The binder covers a patch of a Roadblock/LAMTOR2 domain-containing protein from a Bacillota bacterium, where strands, loops and the helices near both ends of the chain come together. The binder is a nanobody, and numbering runs sequentially along each chain. All structures and effects here come from a model's prediction of the interface, not from measurement.

Target: MDYKVMLDGTLKKVEGVLTVSFCGVDGLGIANSTYPVLPPNLEIGDAQVATFIVHKRDSLKQIGVEGFVEDITIAGRYVVLIRMVSDDYFVSMICSQLVNIKKARYHLFLLAEQLKREIT

Starting nanobody: QVQLVESGGGLVQAGGSLRLSCAASGNLSKLYRMGWYRQTPGSQRELVATIAMAKGGSAGNTNYVDSVKGRFTISGDNAKNTVYLQMSSLKPEDTAVYYCNLKLLKPRGSPGDNYWGQGTQVTVSS

Predicted structure:
């Protein structure tokens, strides 16, 4: 099993995807793939995404909503996609604003399902 | 059950180097994470470095605490389920007990997926 190969494959499927990450909710990155030239000051941000997930799950649970699965955030010039692999692990993409969101979301879902099978 | 065997600690002068190793055996998952934590008396264990491991595959990402970046290097041998921490430019504040850690990556994590070594003392004299 080669994480880099899996993530690189996902990055190449969708024009406009800048990063693909596989990370634990503890903020410790497992693997990532990045477009060769990233915009200035853009960072992968695995630890920050993990914090966002934990706080969002906790907040939703307080109002009786469990089973957090994915998030789509549009912020400035970027689209950030998050998909859970399990309770403890997630995959994410940072995309340019011109990305085909539907296609990016689909390929992130496929990556998450593949990784879910690998960690069983 | 997973067992961890640590080695490589000791006493060293400031500016010196040490190499820690930790070999894992037992019932490992396909994907797991290994790393090093350290602890001084009266404090909680703090992360030093981690590396993603893959049974029969290539190692993944490394992670480091800021205070050791550029001085410590973690590496792994997936064939031997062994990790190494090369510590260079050691400082007195690096003095601590260093614990090897292994966490099994499973779809539904549990407290039983996390294993610790016995710890090895690293002492850096000025």
């Amino acid at each position: 099993m080669d994480y880099k190969v899996m993530l690189d494959g996902t990055l190449k499927k969708v024009e406009g995807v800048l990063t693909v990450s596989f990370c634990g909710v503890d903020g410790l990155g497992i693997a990532n793939s990045t477009y060769p030239v990233l915009p200035p000051n853009l960072e992968i941000g695995d630890a920050q995404v993990a914090t966002f997930i934990v706080h969002k799950r906790d907040s939703l649970k307080q109002i009786g909503v469990e089973g957090f699965v994915e998030d789509i955030t549009i912020a400035g010039r970027y689209v950030v996609l998050i998909r859970m692999v399990s309770d403890d692990y997630f995959v994410s993409m940072i995309c340019s604003q011109l990305v085909n969101i539907k296609k990016a979301r689909y390929h992130l879902f496929l990556l998450a399902e593949q990784l879910k099978r690998e960690i069983t | 059950q997973v067992q961890l065997v640590e080695s490589g600690g000791g006493l060293v002068q400031a500016g010196g180097s040490l190499r820690l190793s930790c070999a894992a055996s037992g019932n490992l998952s396909k994907l797991y994470r290994m790393g090093w934590y350290r602890q001084t008396p009266g404090s909680q264990r703090e992360l030093v470095a981690t590396i993603a491991m893959a049974k029969g595959g290539s190692a993944g990402n490394t992670n480091y605490v800021d205070s050791v970046k550029g001085r410590f290097t973690i590496s792994g041998d997936n064939a031997k389920n062994t990790v190494y921490l090369q510590m260079s430019s050691l400082k007195p504040e690096d003095t601590a007990v260093y614990y090897c850690n292994l966490k099994l990556l499973k779809p539904r994590g549990s407290p039983g997926d996390n294993y610790w070594g016995q710890g090895t003392q690293v002492t850096v004299s000025s």

At the start, CDR1 reaches target Y3, D26, L28 and I119, and CDR2 lies against Y3 and I30. Framework residues N61 and N63 hydrogen-bond to the target backbone at I30 and G29, while CDR3 meets target I30, S86, D88, Y89, I119 and T120. Mutations are always in the binder, and the starting design is the first lead.

## Trial 1

What do K103→E, L105→I and P107→G do together in CDR3?

Result: The variant is expected to be a stronger binder and becomes the current lead. I105 keeps leucine's contacts with target I30 and Y89. G107 trades proline's packing and its hydrogen bond to target S86 for a backbone bond with I119. E103 sits near target D26, a like charge, and binder L31 loses target I119. No single mutation can be credited.

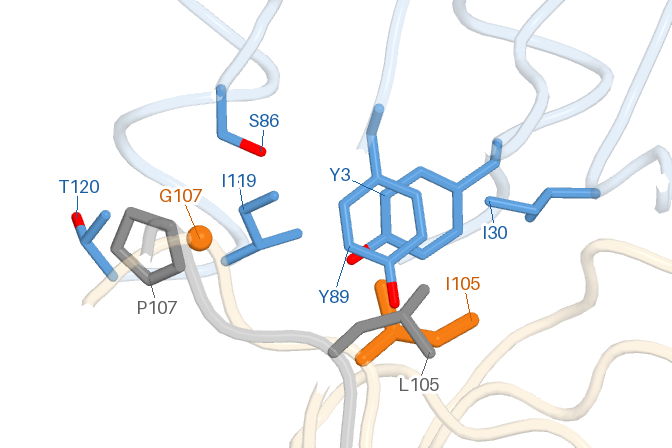
P107→G and L105→I near target I30, Y89 and I119, with old side chains gray, new ones orange and target residues blue. Each close-up shows one of several predicted models, with close polar atoms joined by dashes; the text counts only contacts that most of the models share.

## Trial 2

How does G107→A in CDR3 fare?

Result: This is a predicted gain, and it is carried forward. Alanine keeps the backbone bond to target I119 and now packs against that residue too. Its methyl group probably adds nonpolar contact while steadying the loop.

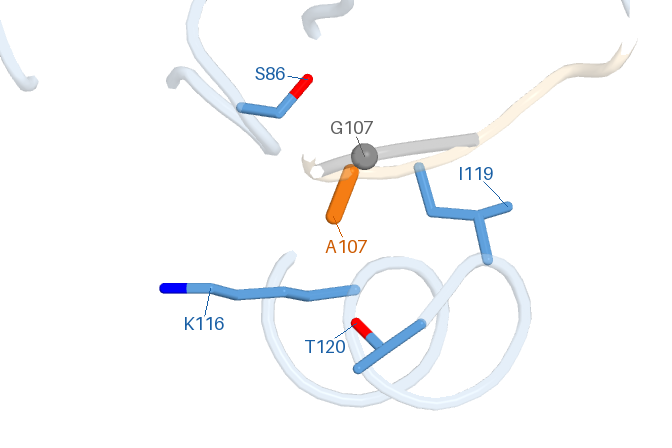
G107→A beside target I119 and T120.

## Trial 3

What follows from R33→F in CDR1?

Result: A large loss is predicted, and the lead stands. Arginine forms a salt bridge with target D26, touches L28 and hydrogen-bonds to its backbone. With phenylalanine, the model cannot place the binder reliably. Removing the positive charge may be costly while binder E103 also faces D26.

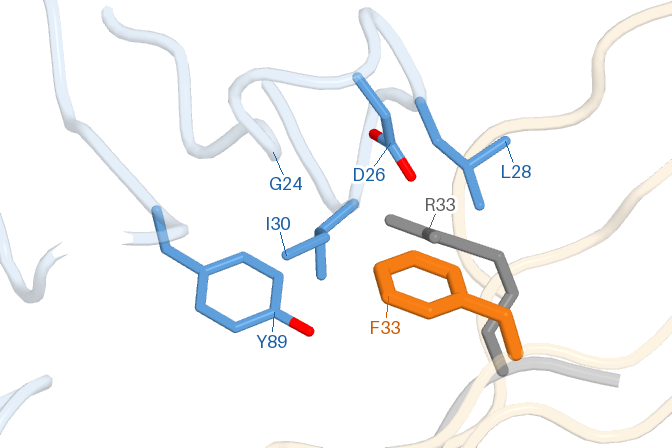
R33→F near target D26 and L28.

## Trial 4

What happens with L31→M in CDR1, G56→S in CDR2 and L104→I in CDR3?

Result: Expect a much weaker binder, so none is kept. In the current lead, L31 nestles against target Y3, F22 and I30. Methionine keeps Y3 but exchanges the other two for E118 and I119, which may explain the loss. Positions 56 and 104 remain peripheral, and CDR2 gains hydrogen bonds to target D2 and Y3 while binder A54 loses its Y3 contact.

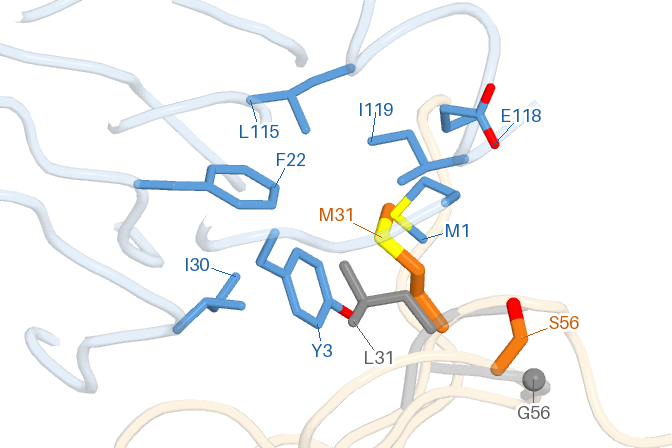
L31→M and G56→S near target M1, Y3, F22 and I30.

## Trial 5

Does K30→V in CDR1 matter?

Result: It brings a predicted loss and is dropped. Both side chains only graze target Y3 and E118, so the contacts do not explain it.

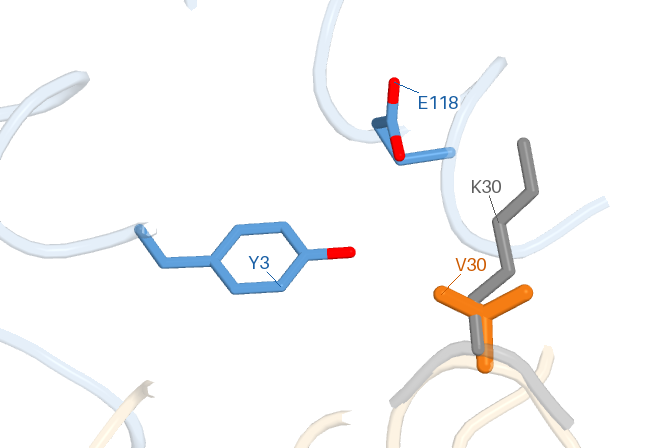
K30→V beside target Y3 and E118.

## Trial 6

What is the effect of T50→Q and S58→R in CDR2, with G109→E in CDR3?

Result: The predicted loss is large, leaving the lead unchanged. R58 rests against target D2 without serine's hydrogen bond, E109 brings negative charge close to target D88, and position 50 stays marginal. Binder L31 also loses target F22 and I30. Repulsion and poorer packing may both contribute.

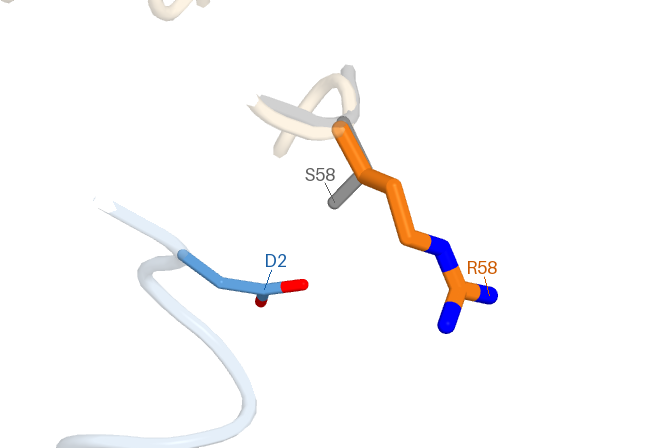
S58→R beside target D2.

## Trial 7

How about L31→F in CDR1, with A52→G and A54→S in CDR2?

Result: This design is expected to be a weaker binder and is set aside. F31 touches target D2, Y3, M6, E118 and I119, but leaves F22 and I30. G52 also gives up target I30, though it bonds to Y3, and S54 adds a hydrogen bond to target D2. The new contacts apparently fail to replace the nonpolar ones lost.

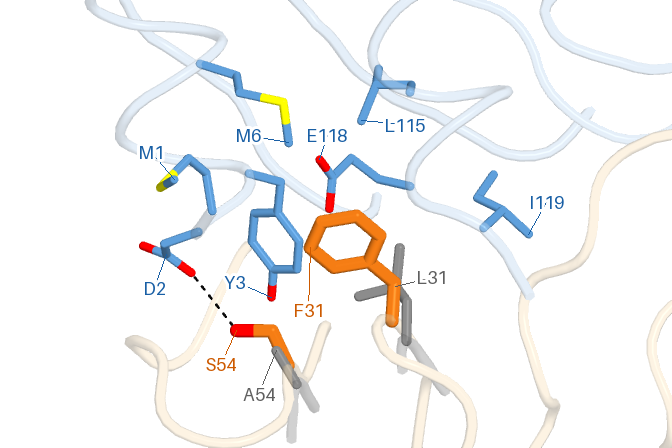
L31→F and A54→S near target D2, Y3 and I119.

## Trial 8

What does I105→L do alone in CDR3?

Result: The model predicts a much weaker binder, so isoleucine stays. Leucine retains target I30 and Y89 and adds F22 and I119, but binder L31 shifts off target F22 and I30 toward M1 and E118. Isoleucine's shape probably lets both side chains share this hydrophobic patch.

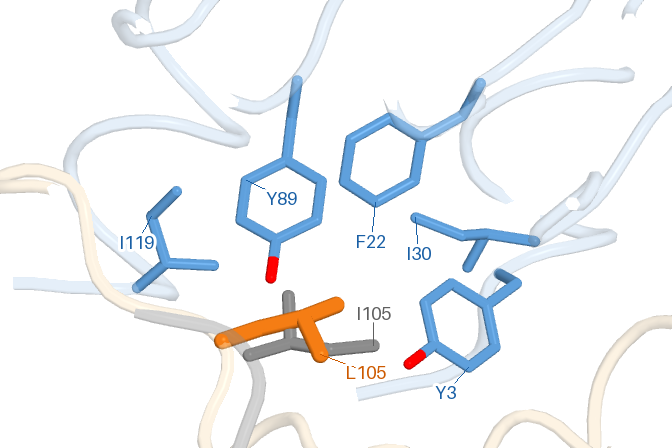
I105→L among target F22, I30, Y89 and I119.

## Trial 9

What comes of R33→F in CDR1, G57→W in CDR2 and E103→K in CDR3?

Result: Together they give a predicted gain and form the new lead. F33 lies on target L28, G29 and I30. K103 gives up glutamate's hydrogen bond to target Y89 but takes over the D26 salt bridge from R33. Where glycine only brushed target M1, W57 spreads across D2, Y3, I30 and A31. Binder K55 gains a backbone bond to target M1, while binder S58 loses its bond to D2. Since R33→F alone was a predicted loss, the replacement charge, the tryptophan or both probably make the difference.

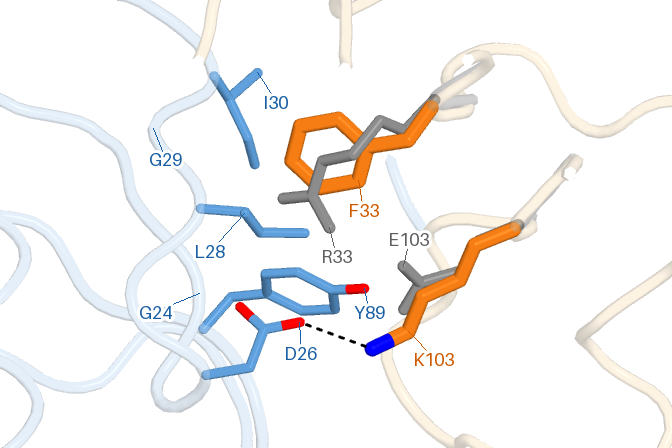
R33→F and E103→K near target D26, L28 and I30.

## Trial 10

How do K30→A and L31→V in CDR1 fare with L104→R in CDR3?

Result: A large predicted loss rules them out. No dependable binding arrangement emerges. Positions 30 and 104 had little contact, so one suspect is valine, which may be too short to cover target Y3, F22 and I30.

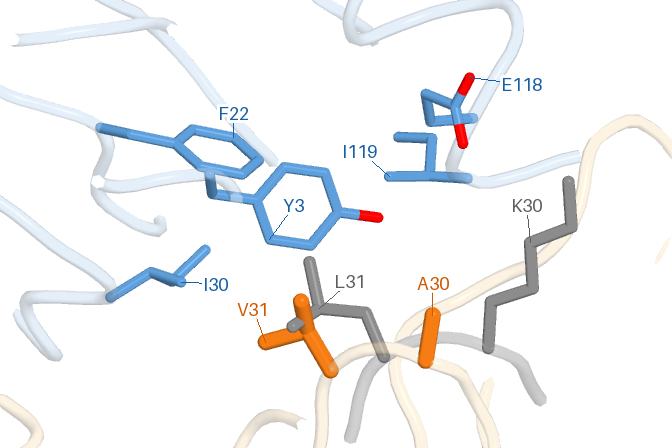
L31→V and K30→A near target Y3, F22 and I30.

## Trial 11

What about L31→I in CDR1, G56→T in CDR2 and I105→L in CDR3?

Result: The variant is expected to be a far weaker binder and is discarded. Its placement is uncertain. G56 was peripheral, but L31 and I105 both met target I30, and swapping their branching may spoil the fit, as trial 8 suggests for position 105.

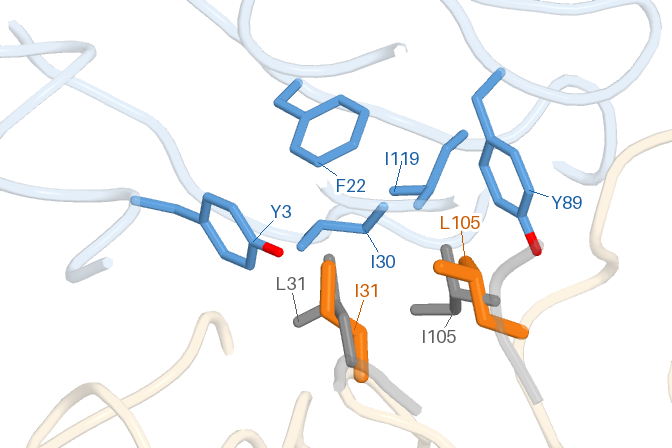
L31→I and I105→L around target F22, I30 and Y89.

## Trial 12

What happens with L31→F in CDR1, G56→L in CDR2 and I105→N in CDR3?

Result: The lead stays, as the predicted loss is large. The model settles on no trustworthy complex. Polar asparagine probably suits target I30, Y89 and I119 poorly, and phenylalanine may not fit where leucine met F22.

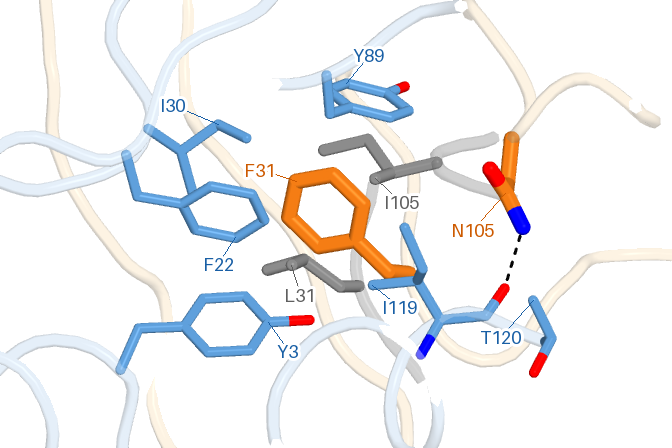
L31→F and I105→N near target F22, I30, Y89 and I119.

## Trial 13

What do A54→M in CDR2, and I105→R and A107→L in CDR3, do?

Result: They are expected to make a much weaker binder and are not kept. The docking is unreliable. Larger side chains may crowd target Y3 and I119, where the alanines sat, and arginine brings charge to a largely nonpolar site.

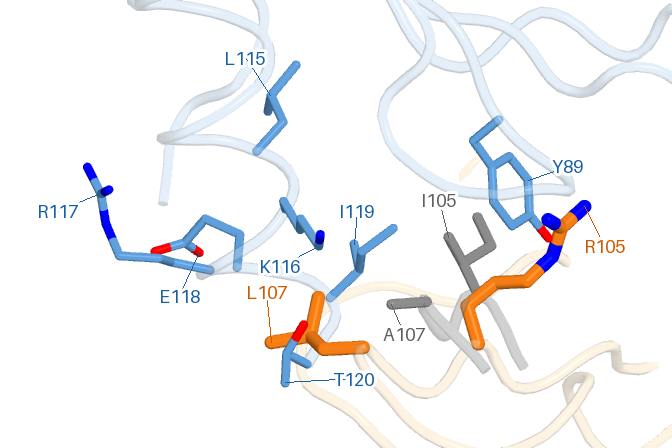
I105→R and A107→L near target Y89 and I119, with the variant laid onto the earlier design's pose.

## Trial 14

How does K106→L in CDR3 compare?

Result: Predicted binding is essentially unchanged, and lysine stays. Either residue only skims target Y89 and I119, so a nonpolar side chain seems to have little to gain here.

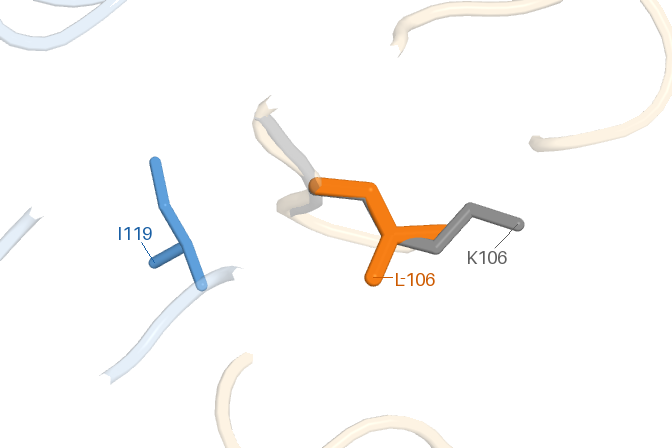
K106→L beside target I119.

## Trial 15

What follows from L31→G and F33→K in CDR1, with K106→T in CDR3?

Result: A large loss is predicted, so the lead holds. The binder's position cannot be assigned with confidence. Glycine has no side chain to offer target Y3, F22 and I30, and lysine removes the ring from L28, G29 and I30. These probably matter more than the peripheral position 106.

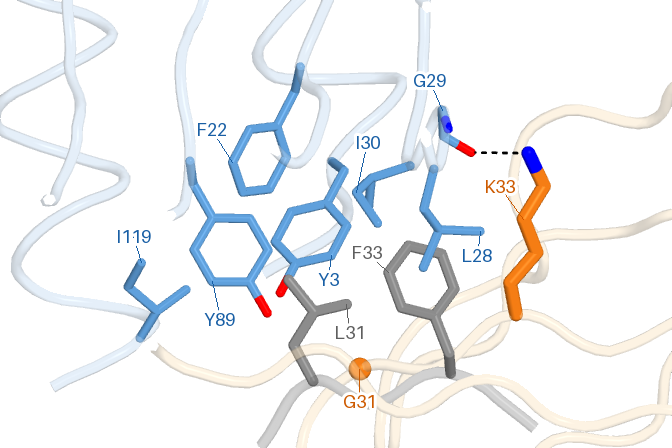
F33→K and L31→G near target F22, L28 and I30.

## Trial 16

How do L31→Y and F33→S in CDR1 fare with A52→N in CDR2?

Result: This set is dropped as a large predicted loss. No clear binding mode is found. All three original residues touched target I30, and their more polar replacements probably cover it poorly.

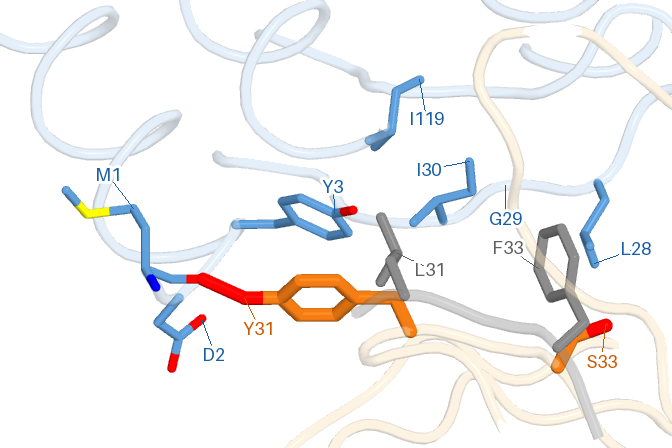
L31→Y and F33→S near target Y3, L28 and I30.

## Trial 17

What is the effect of F33→M in CDR1, with G56→I and W57→Y in CDR2?

Result: A far weaker binder is expected, and the lead is retained. M33 holds only target L28, Y57 merely brushes target D2, and I56 makes no lasting contact. Binder A54 and K55 lose target Y3 and M1. A new salt bridge from binder K30 to target E118 apparently cannot offset the lost packing.

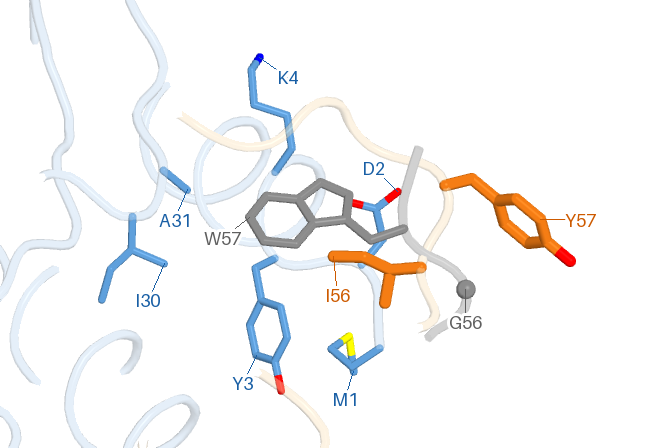
W57→Y and G56→I near target D2, Y3, I30 and A31.

## Trial 18

What comes of W57→P in CDR2, with K106→R and A107→D in CDR3?

Result: The prediction is a large loss, so none is adopted. D107 keeps alanine's contacts and adds a salt bridge to target K116, while position 106 stays marginal. P57 loses target Y3, I30 and A31 and hardly reaches D2, and binder K55 loses its bond to target M1. Losing tryptophan's broad face is the likeliest cause.

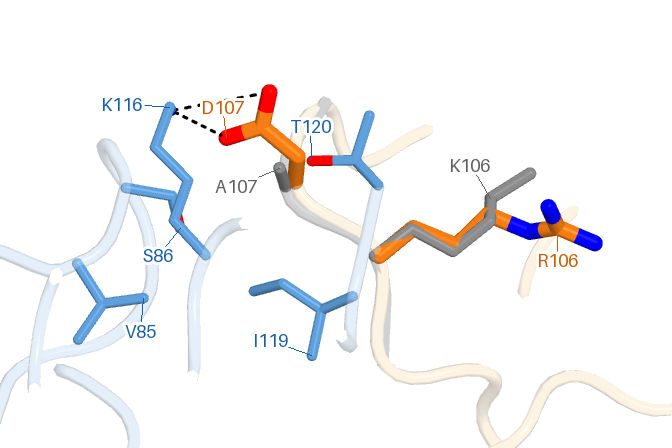
A107→D and K106→R near target K116 and I119.

## What the target wants

The best design comes from trial 9. It carries R33→F, G57→W, L105→I and P107→A, and is expected to be a much stronger binder than the start, with a confidently modelled interface.

Final nanobody: QVQLVESGGGLVQAGGSLRLSCAASGNLSKLYFMGWYRQTPGSQRELVATIAMAKGWSAGNTNYVDSVKGRFTISGDNAKNTVYLQMSSLKPEDTAVYYCNLKLIKARGSPGDNYWGQGTQVTVSS

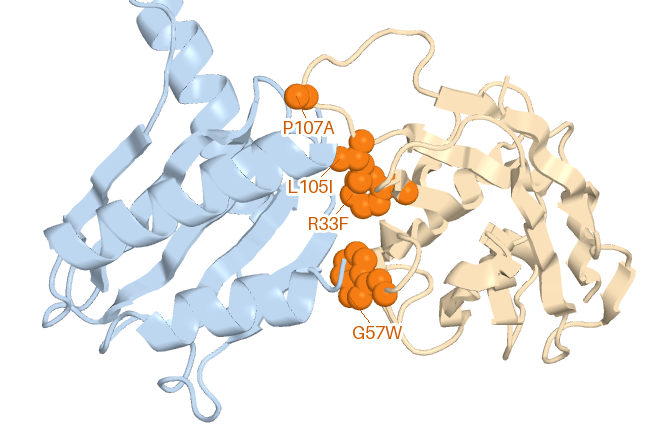
The final complex, with the target pale blue, the binder pale orange and side chains that differ from the start as orange spheres.

The predictions favor nonpolar cover around target I30, supplied by binder L31, F33, A52, W57 and I105. Shape matters: isoleucine is preferred over leucine at 105, and every variant replacing L31 fares worse, though each has other mutations too. F33 is favored only in company with W57 and K103, and every lead has a positive side chain near target D26.

Around this center, the predictions favor alanine over glycine at binder 107 against target I119, and retain A54 against target Y3. Binder K55, N61, N63 and A107 hydrogen-bond to the target backbone. Binder position 106 tolerates leucine, whereas valine at 30 is a predicted loss.

The changes to avoid appear to be polar or charged residues against target I30, smaller replacements for binder W57, and anything that draws binder L31 off target F22 and I30. Extra hydrogen bonds or salt bridges at the rim do not make up for that packing in these predictions.